A helical minibinder against a Streptomyces enoyl-CoA hydratase/isomerase family protein

The surface that the binder covered was formed by helices near the target's C-terminus and a neighbouring glycine-rich loop. It mixed aromatic and aliphatic side chains with several arginines.

Target sequence: MDAREAEATKSPWPSTCATPAARKRIFCQPEVAIGIVPGGGGSDRLARLLGRDRALEAVLTSQDYDAERAEQYGWVTRAVPDAELDDFVDGVAARIASFDKESVLGARAQINRSTLPPVADLRASWAEFVDSVTWQGFQARVP

The starting binder, a chain of 76 residues, met this surface with two helices: DRRERARELFFEALRLMDEFIDRFIFASDDDDSGEALDILFSFASRLVRAYFDGRSEEELEEVIREIKSLFREARQ

Co-folded model of the target and the binder:
């Protein structure tokens, strides 16, 4: 579980963007395996990043994906050696920071408008997640 | 019982997250779902991780403190 937790909580980029990842990092959508549904936009986001069939695979099997597979699927922009990750991210950030802020933010807004899930979908998914924690399957797995 | 305490903290954290999201994220007329997505991702992943972490009480208490801080900031 801890590898899946680490993936879910660490990103140098907004959660709405594919990000680079350390080669050793593991990606997983764990909710179905523990008796609940994704509430953090996981299903909504992954469907847009991976396409329908790969998102169904990732969510419904709850299997682990290594960073290379995540890169192939489009879950992350690239897998890099662990020792190189911080420098790689810093380099990307420095390059973006070298351009005019209005241009960078404007382009990001255009991409987000085209690709982010509608708020209504996120609201529905969150409500479904909140409801799912009351389900017997999840309650039976509480430690 | 340590398990019962962690369960209580989990549902308290969930209740606070749900209230915050309802009041400050979904009640907003802002069409930009990027911020909503970031907050939802952070909340859901923190809850799921804390539930299965061997230090779940500590993590859940920290989550609760952070949510309460977010409430204070949002009221300003």
């Amino acid at each position: 579980m801890d590898a899946r937790e680490a993936e879910a909580t660490k990103s140098p980029w907004p959660s709405t963007c594919a990000t680079p990842a350390a080669r050793k990092r593991i990606f997983c959508q764990p909710e179905v395996a523990i008796g609940i549904v994704p509430g953090g936009g996981g299903s909504d986001r992954l469907a847009r990043l991976l396409g329908r069939d790969r998102a169904l695979e990732a969510v419904l099997t709850s299997q682990d994906y290594d960073a290379e597979r995540a890169e192939q699927y489009g879950w992350v922009t690239r897998a890099v050696p662990d020792a190189e990750l911080d420098d790689f991210v810093d380099g990307v950030a420095a390059r973006i920071a070298s351009f005019d802020k209005e241009s960078v933010l404007g382009a990001r807004a255009q991409i987000n408008r085209s690709t982010l899930p509608p708020v209504a979908d996120l609201r529905a998914s969150w409500a479904e997640f909140v409801d799912s924690v009351t389900w017997q399957g999840f309650q039976a797995r509480v430690p | 019982d340590r398990r019962e305490r962690a369960r209580e903290l989990f549902f308290e954290a969930l209740r606070l997250m749900d209230e915050f999201i309802d009041r400050f994220i979904f009640a907003s007329d802002d069409d930009d779902s990027g911020e909503a997505l970031d907050i939802l991702f952070s909340f859901a992943s923190r809850l799921v991780r804390a539930y299965f972490d061997g230090r779940s009480e500590e993590e859940l208490e920290e989550v609760i403190r952070e949510i309460k801080s977010l409430f204070r900031e949002a009221r300003q």

Every structure and outcome described here came from computation, with no binding measured in the laboratory. Each round was made from, and compared with, the running best.

The first round combined L14A and L40A. In the binder's first helix, Leu14 had rested on the target's Val130 and Val133; in the second, Leu40 had met target Gly40, Leu122 and Trp126. The pair was expected to reduce affinity sharply. No reliable binding arrangement emerged, perhaps because alanines left too much nonpolar space unfilled.

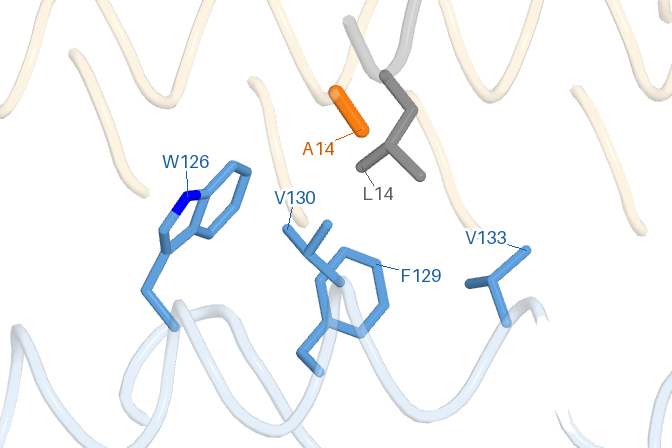
L14A near target Trp126, Phe129, Val130 and Val133, with the old side chain gray, the new one orange and target residues blue. Throughout, dashed lines are the polar contacts of just the one model drawn; the discussion ignores those that don't recur across predictions.

Round two introduced F10L and F26Y. Binder Phe10 had lain against target Val133 and Phe138, and Phe26 against Val119, Leu122, Arg123 and Trp126. A large reduction in affinity was expected. The binder shifted, Leu10 kept only Val133, and Tyr26 merely grazed Arg123. Lost packing at either site could have been responsible.

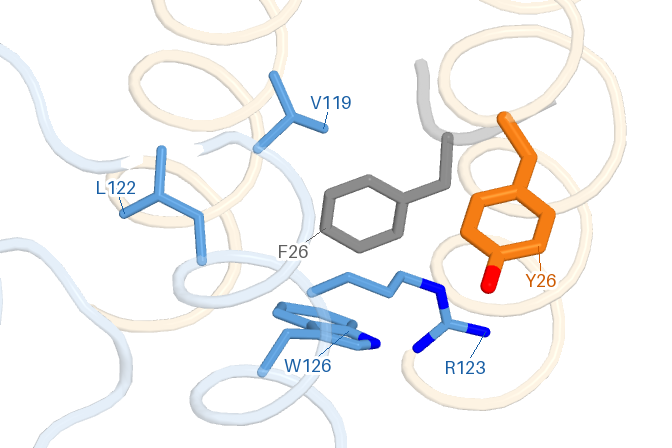
F26Y beside target Val119, Leu122, Arg123 and Trp126.

Round three paired F10Y, at the ring contacting target Val133 and Phe138, with A36L, at a second-helix alanine just reaching target Leu122. This was expected to reduce affinity greatly. The complex could not be modelled with confidence; a hydroxyl in nonpolar surroundings or crowding by the leucine might have been the cause.

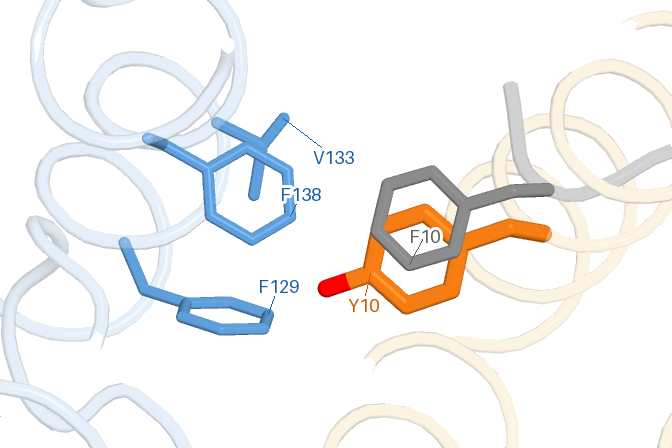
F10Y beside target Phe129, Val133 and Phe138.

In round four, R7M accompanied F26Y. Binder Arg7 had hydrogen-bonded to target Gln139 and leaned on Val142, while Phe26 occupied the patch around target Leu122. Expected affinity fell steeply, and no dependable structure resulted. Methionine could not supply arginine's hydrogen bond, and Tyr26 was again suspect, although neither was tested alone.

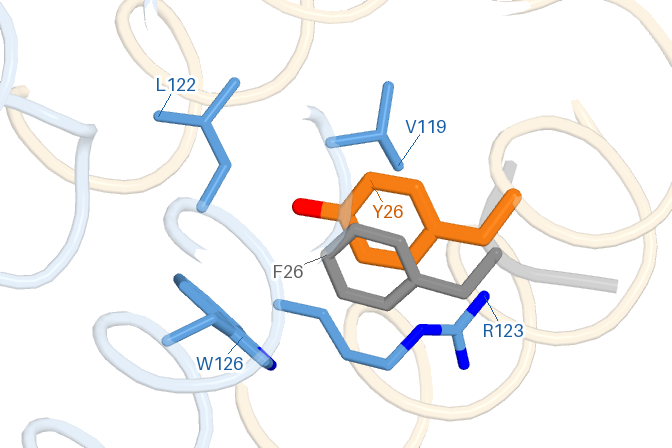
F26Y with target Val119, Leu122, Arg123 and Trp126.

Round five tried F26A, at that same ring, and D38R, at a second-helix aspartate without a lasting partner. Affinity was expected to stay about level. Neither new residue engaged the target, but binder Leu14 reached Trp126 and Phe129, and binder Asp18 paired with Arg123. These adjustments may have compensated for the missing ring.

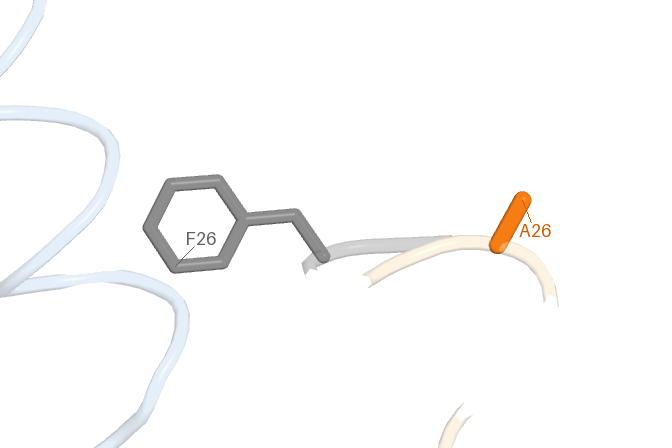
F26A, with the old binder laid onto the new pose.

Round six made G34E and F41Y in the second helix, where Gly34 had brushed target Leu116 and Phe41 had rested on target Ser15. The replacements were expected to enhance affinity and became part of the running best. Glu34 formed a salt bridge with target Arg108, hydrogen-bonded to Asn112 and lay against Leu116, whereas Tyr41 made only glancing contacts. An acid complementing the basic patch was the likelier explanation, though it was not isolated.

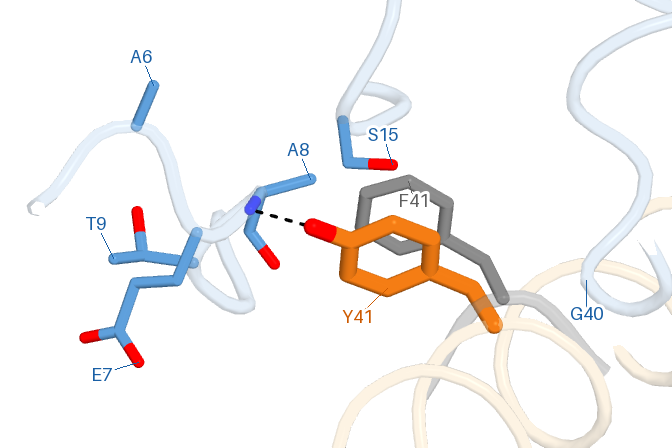
F41Y near target Ala6, Glu7, Ser15 and Gly40.

D31E and F43R followed in round seven. Binder Asp31 had skimmed target Val119, and Phe43 had pressed against Trp126. The pair was expected to reduce affinity. Neither newcomer held a target contact, and the binder lost its packing on Pro143. Exchanging an aromatic neighbour of Trp126 for a charge plausibly contributed.

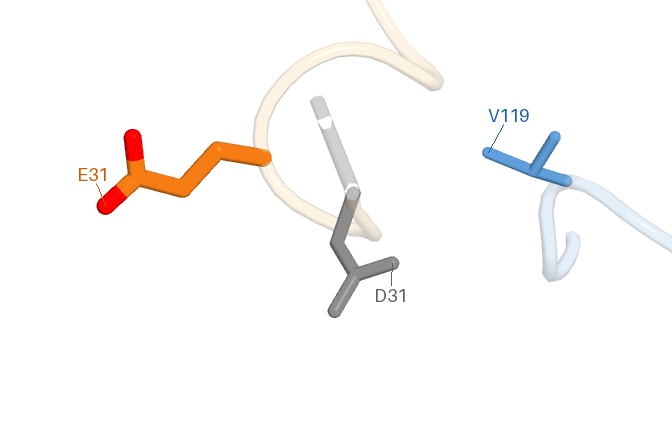
D31E near target Val119.

Round eight applied L14V and L40G to the binder leucines that covered target Val130 and Val133, and target Gly40, Leu122 and Trp126, respectively. Affinity was expected to drop markedly. Val14 retained only Val130, and the new glycine scarcely reached the target. As in round one, shrinking both leucines probably cost nonpolar packing; glycine may also have loosened the helix.

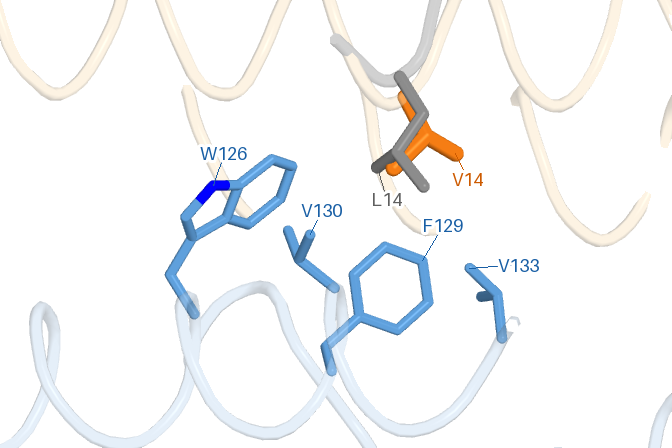
L14V beside target Trp126, Phe129, Val130 and Val133.

Round nine joined F26E to R55L. Binder Phe26 had contacted target Val119, Leu122 and Arg123, while Arg55, in a loop, had no regular partner. A reduction in affinity was expected. Leu55 found target Pro143, but Glu26 made no stable contact, even with Arg123. Since alanine had been tolerated, an ill-suited polar group may have mattered more than losing the ring.

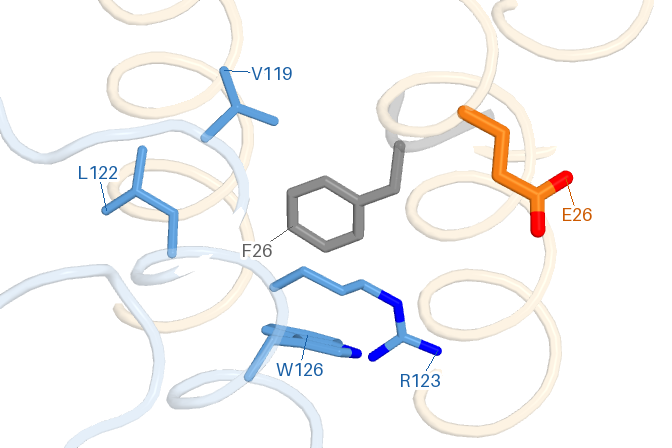
F26E near target Val119, Leu122, Arg123 and Trp126.

Round ten brought I21F and F52L. Ile21, in the binder's first helix, had touched target Trp126, and Phe52, in the second, target Ile34. Together they were expected to enhance affinity, and both were carried forward. Phe21 spread across Leu122, Arg123 and Trp126, while Leu52 fitted against Ile34, Phe138 and Arg141. The binder shifted, its Asp18 and Asp38 gaining salt bridges to target Arg123 and Arg45. Better shape matching at either site could have explained the gain.

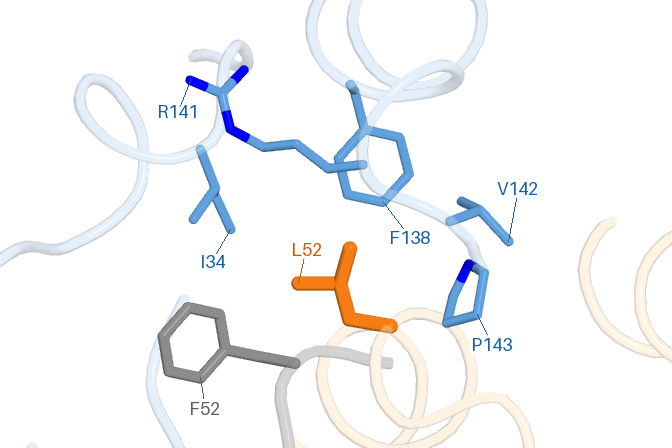
F52L among target Ile34, Phe138, Arg141 and Val142.

Round eleven tested D31P and E34S. Binder Asp31 had lain at the edge of target Asn112; Glu34, now paired with target Arg45, had also engaged Asn112 and Leu116. The change was expected to reduce affinity. The binder moved, Pro31 had no partner, and Ser34 hydrogen-bonded to target Ser15. The lost salt bridge was a likely cost, though proline might also have disturbed the helix.

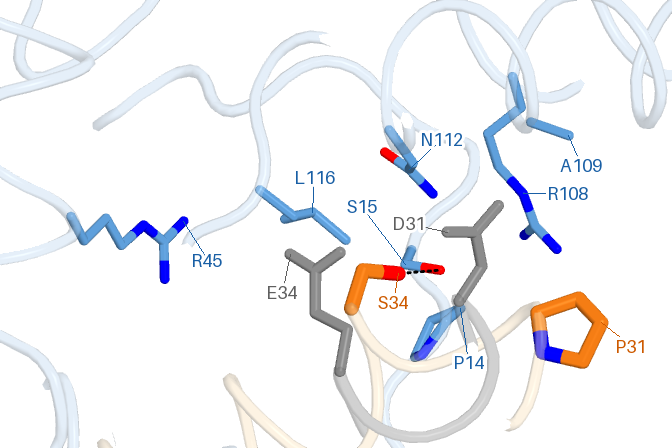
E34S and D31P near target Ser15, Arg45, Arg108, Asn112 and Leu116.

Round twelve replaced two binder arginines through R49Y and R55L. Arg49, in the second helix, had sat near the like charge of target Arg4, and Arg55 had been unengaged. Little change in affinity was expected. Tyr49 settled on target Pro30 and Leu55 remained free, suggesting that these positions were peripheral.

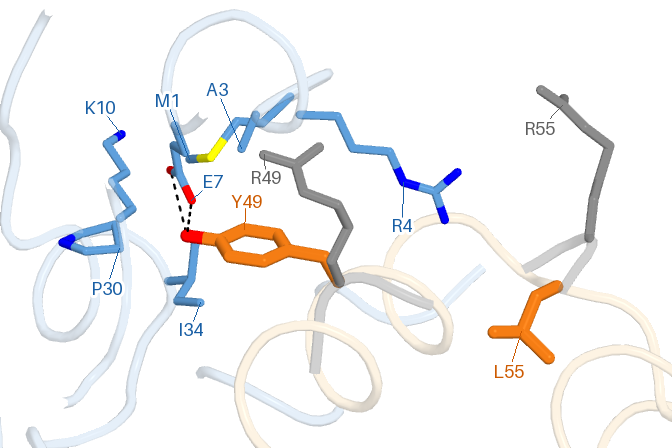
R49Y and R55L with target Arg4, Pro30 and Ile34.

In round thirteen, A44S and S45M altered second-helix neighbours. Ala44 had nestled against target Trp126 and Phe129, and Ser45 against target Met1. Expected affinity was essentially unchanged. The binder shifted, Ser44 made only faint contacts, and Met45 reached target Pro30. Gains and losses may have cancelled.

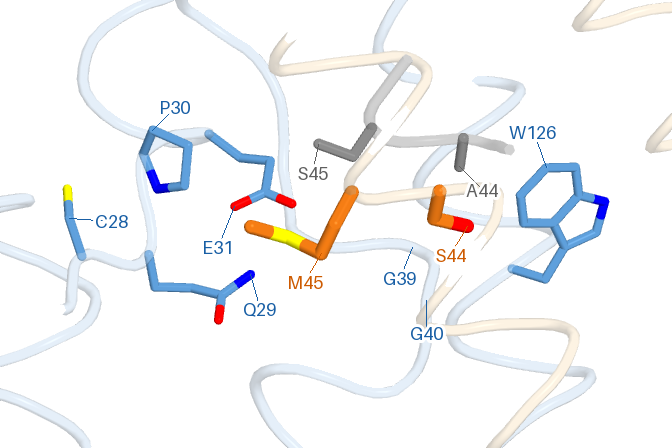
S45M and A44S near target Pro30, Gly39, Gly40 and Trp126.

Round fourteen combined L37A and Y41G. Binder Leu37 had touched target Leu122, while Tyr41 had come to cover target Gly39, Gly40 and Gly41, hydrogen-bonding to the backbone of the last. This was expected to reduce affinity. In a shifted arrangement, Ala37 met target Arg45 and Leu122, and the new glycine made a backbone hydrogen bond to target Gly40. That probably did not make up for a ring lying flat on the loop.

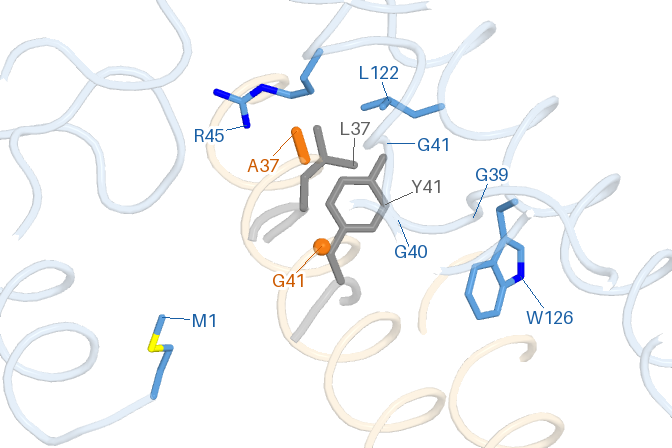
Y41G and L37A beside target Gly39, Gly40, Gly41, Arg45 and Leu122.

Round fifteen introduced E34R and Y51R. Binder Glu34 had engaged target Arg45, Asn112 and Leu116, and Tyr51, further along the second helix, had covered Phe138 and Val142. A severe reduction in affinity was expected. The binder moved, and its new arginines hydrogen-bonded to the target backbone at Pro117 and Pro143, but the Arg45 salt bridge and Tyr51's contact with Phe138 were gone. Charge reversal beside a basic patch and loss of the aromatic ring were both plausible causes.

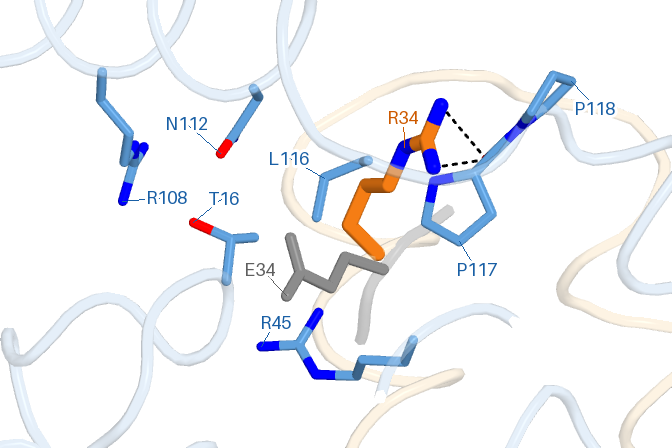
E34R near target Arg45, Arg108, Asn112, Leu116 and Pro117.

Round sixteen tried D31M and Y51W, where binder Asp31 had grazed target Asn112 and Tyr51 had rested on Phe138 and Val142. The pair was expected to reduce affinity. Trp51 kept the same partners and Met31 found none. Binder Phe11 lost target Val133 and Tyr41 lost its backbone hydrogen bond, but the contacts offered no clear explanation.

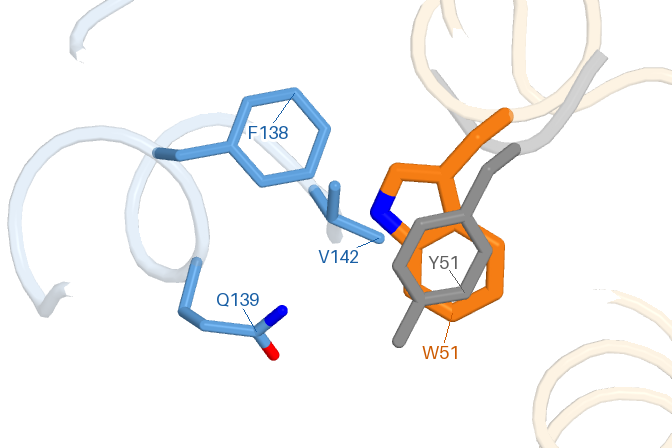
Y51W beside target Phe138, Gln139 and Val142.

Round seventeen united D38R and S45M. Binder Asp38 had formed a salt bridge with target Arg45, and Ser45 had touched target Met1. The replacements were expected to enhance affinity and entered the running best. Arg38 had no steady partner, and Met45 only brushed target Ile34, Ile36 and Phe129. The benefit may have been indirect: as the binder shifted, its Leu14 gained target Val133 and its Tyr41 hydrogen-bonded to target Glu31. Each replacement had earlier appeared in a neutral pair, so neither could take sole credit.

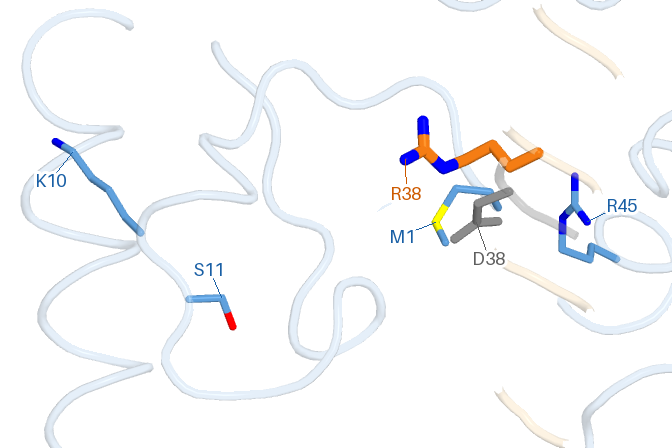
D38R near target Met1, Lys10, Ser11 and Arg45.

Round eighteen made S33R and R49Y. Ser33, early in the binder's second helix, had lightly touched target Val119, and Arg49 now had no steady partner. Affinity was expected to remain much the same. Arg33 lay against Val119 and Tyr49 against target Ile34, but lost hydrogen bonds from binder Asp31 and Tyr41 may have offset these additions.

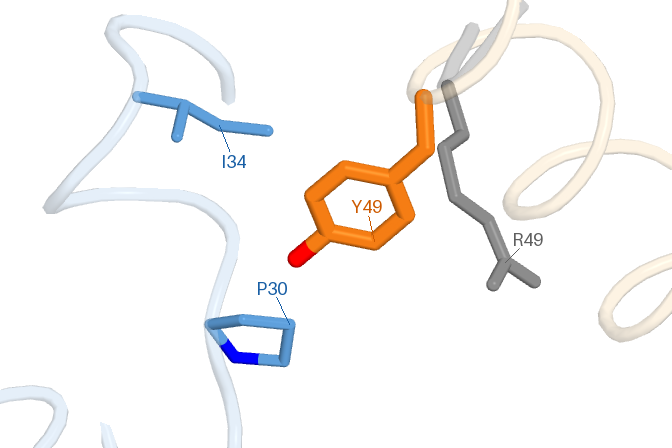
R49Y beside target Pro30 and Ile34.

The best design overall came from round seventeen and carried I21F, G34E, D38R, F41Y, S45M and F52L. Its interface was confidently modelled, and its affinity was expected to be far greater than that of the start.

Final sequence: DRRERARELFFEALRLMDEFFDRFIFASDDDDSEEALRILYSFAMRLVRAYLDGRSEEELEEVIREIKSLFREARQ

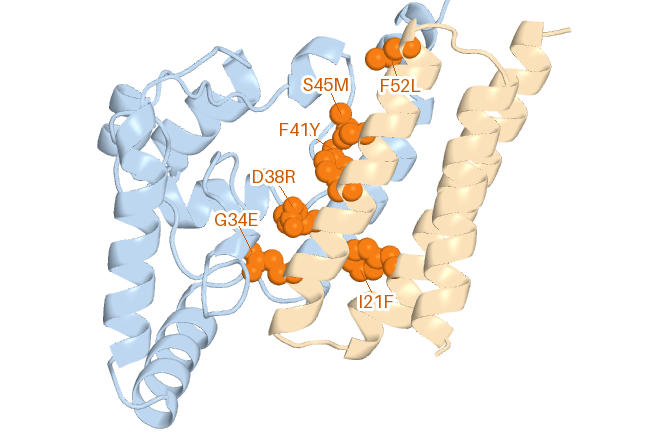
The whole final complex, with the target pale blue, the binder pale orange and side chains differing from the start as orange spheres.

The predictions favored a broad nonpolar face over the target's Trp126, Phe129, Val133 and Phe138. Binder Phe10, Leu14, Met17, Phe21, Leu40 and a small Ala44 supplied much of it, with Tyr51 and Leu52 around target Phe138 and Tyr41 on the glycine-rich loop. At the rim they favored acids facing target arginines: binder Asp18 and Asp22 at Arg123, Asp31 at Arg108, and Glu34 at Arg45. Binder position 38 did not need to be acidic, and positions 33, 49 and 55 appeared permissive.

Because replacements came in pairs, the cautions were inferences. The predictions argued against shrinking binder Leu14 and Leu40 together, stripping the ring from position 41, removing or reversing the charge at 34, and placing arginine at 43 or 51. They also disfavored designs with leucine or tyrosine at position 10, or tyrosine or glutamate at 26.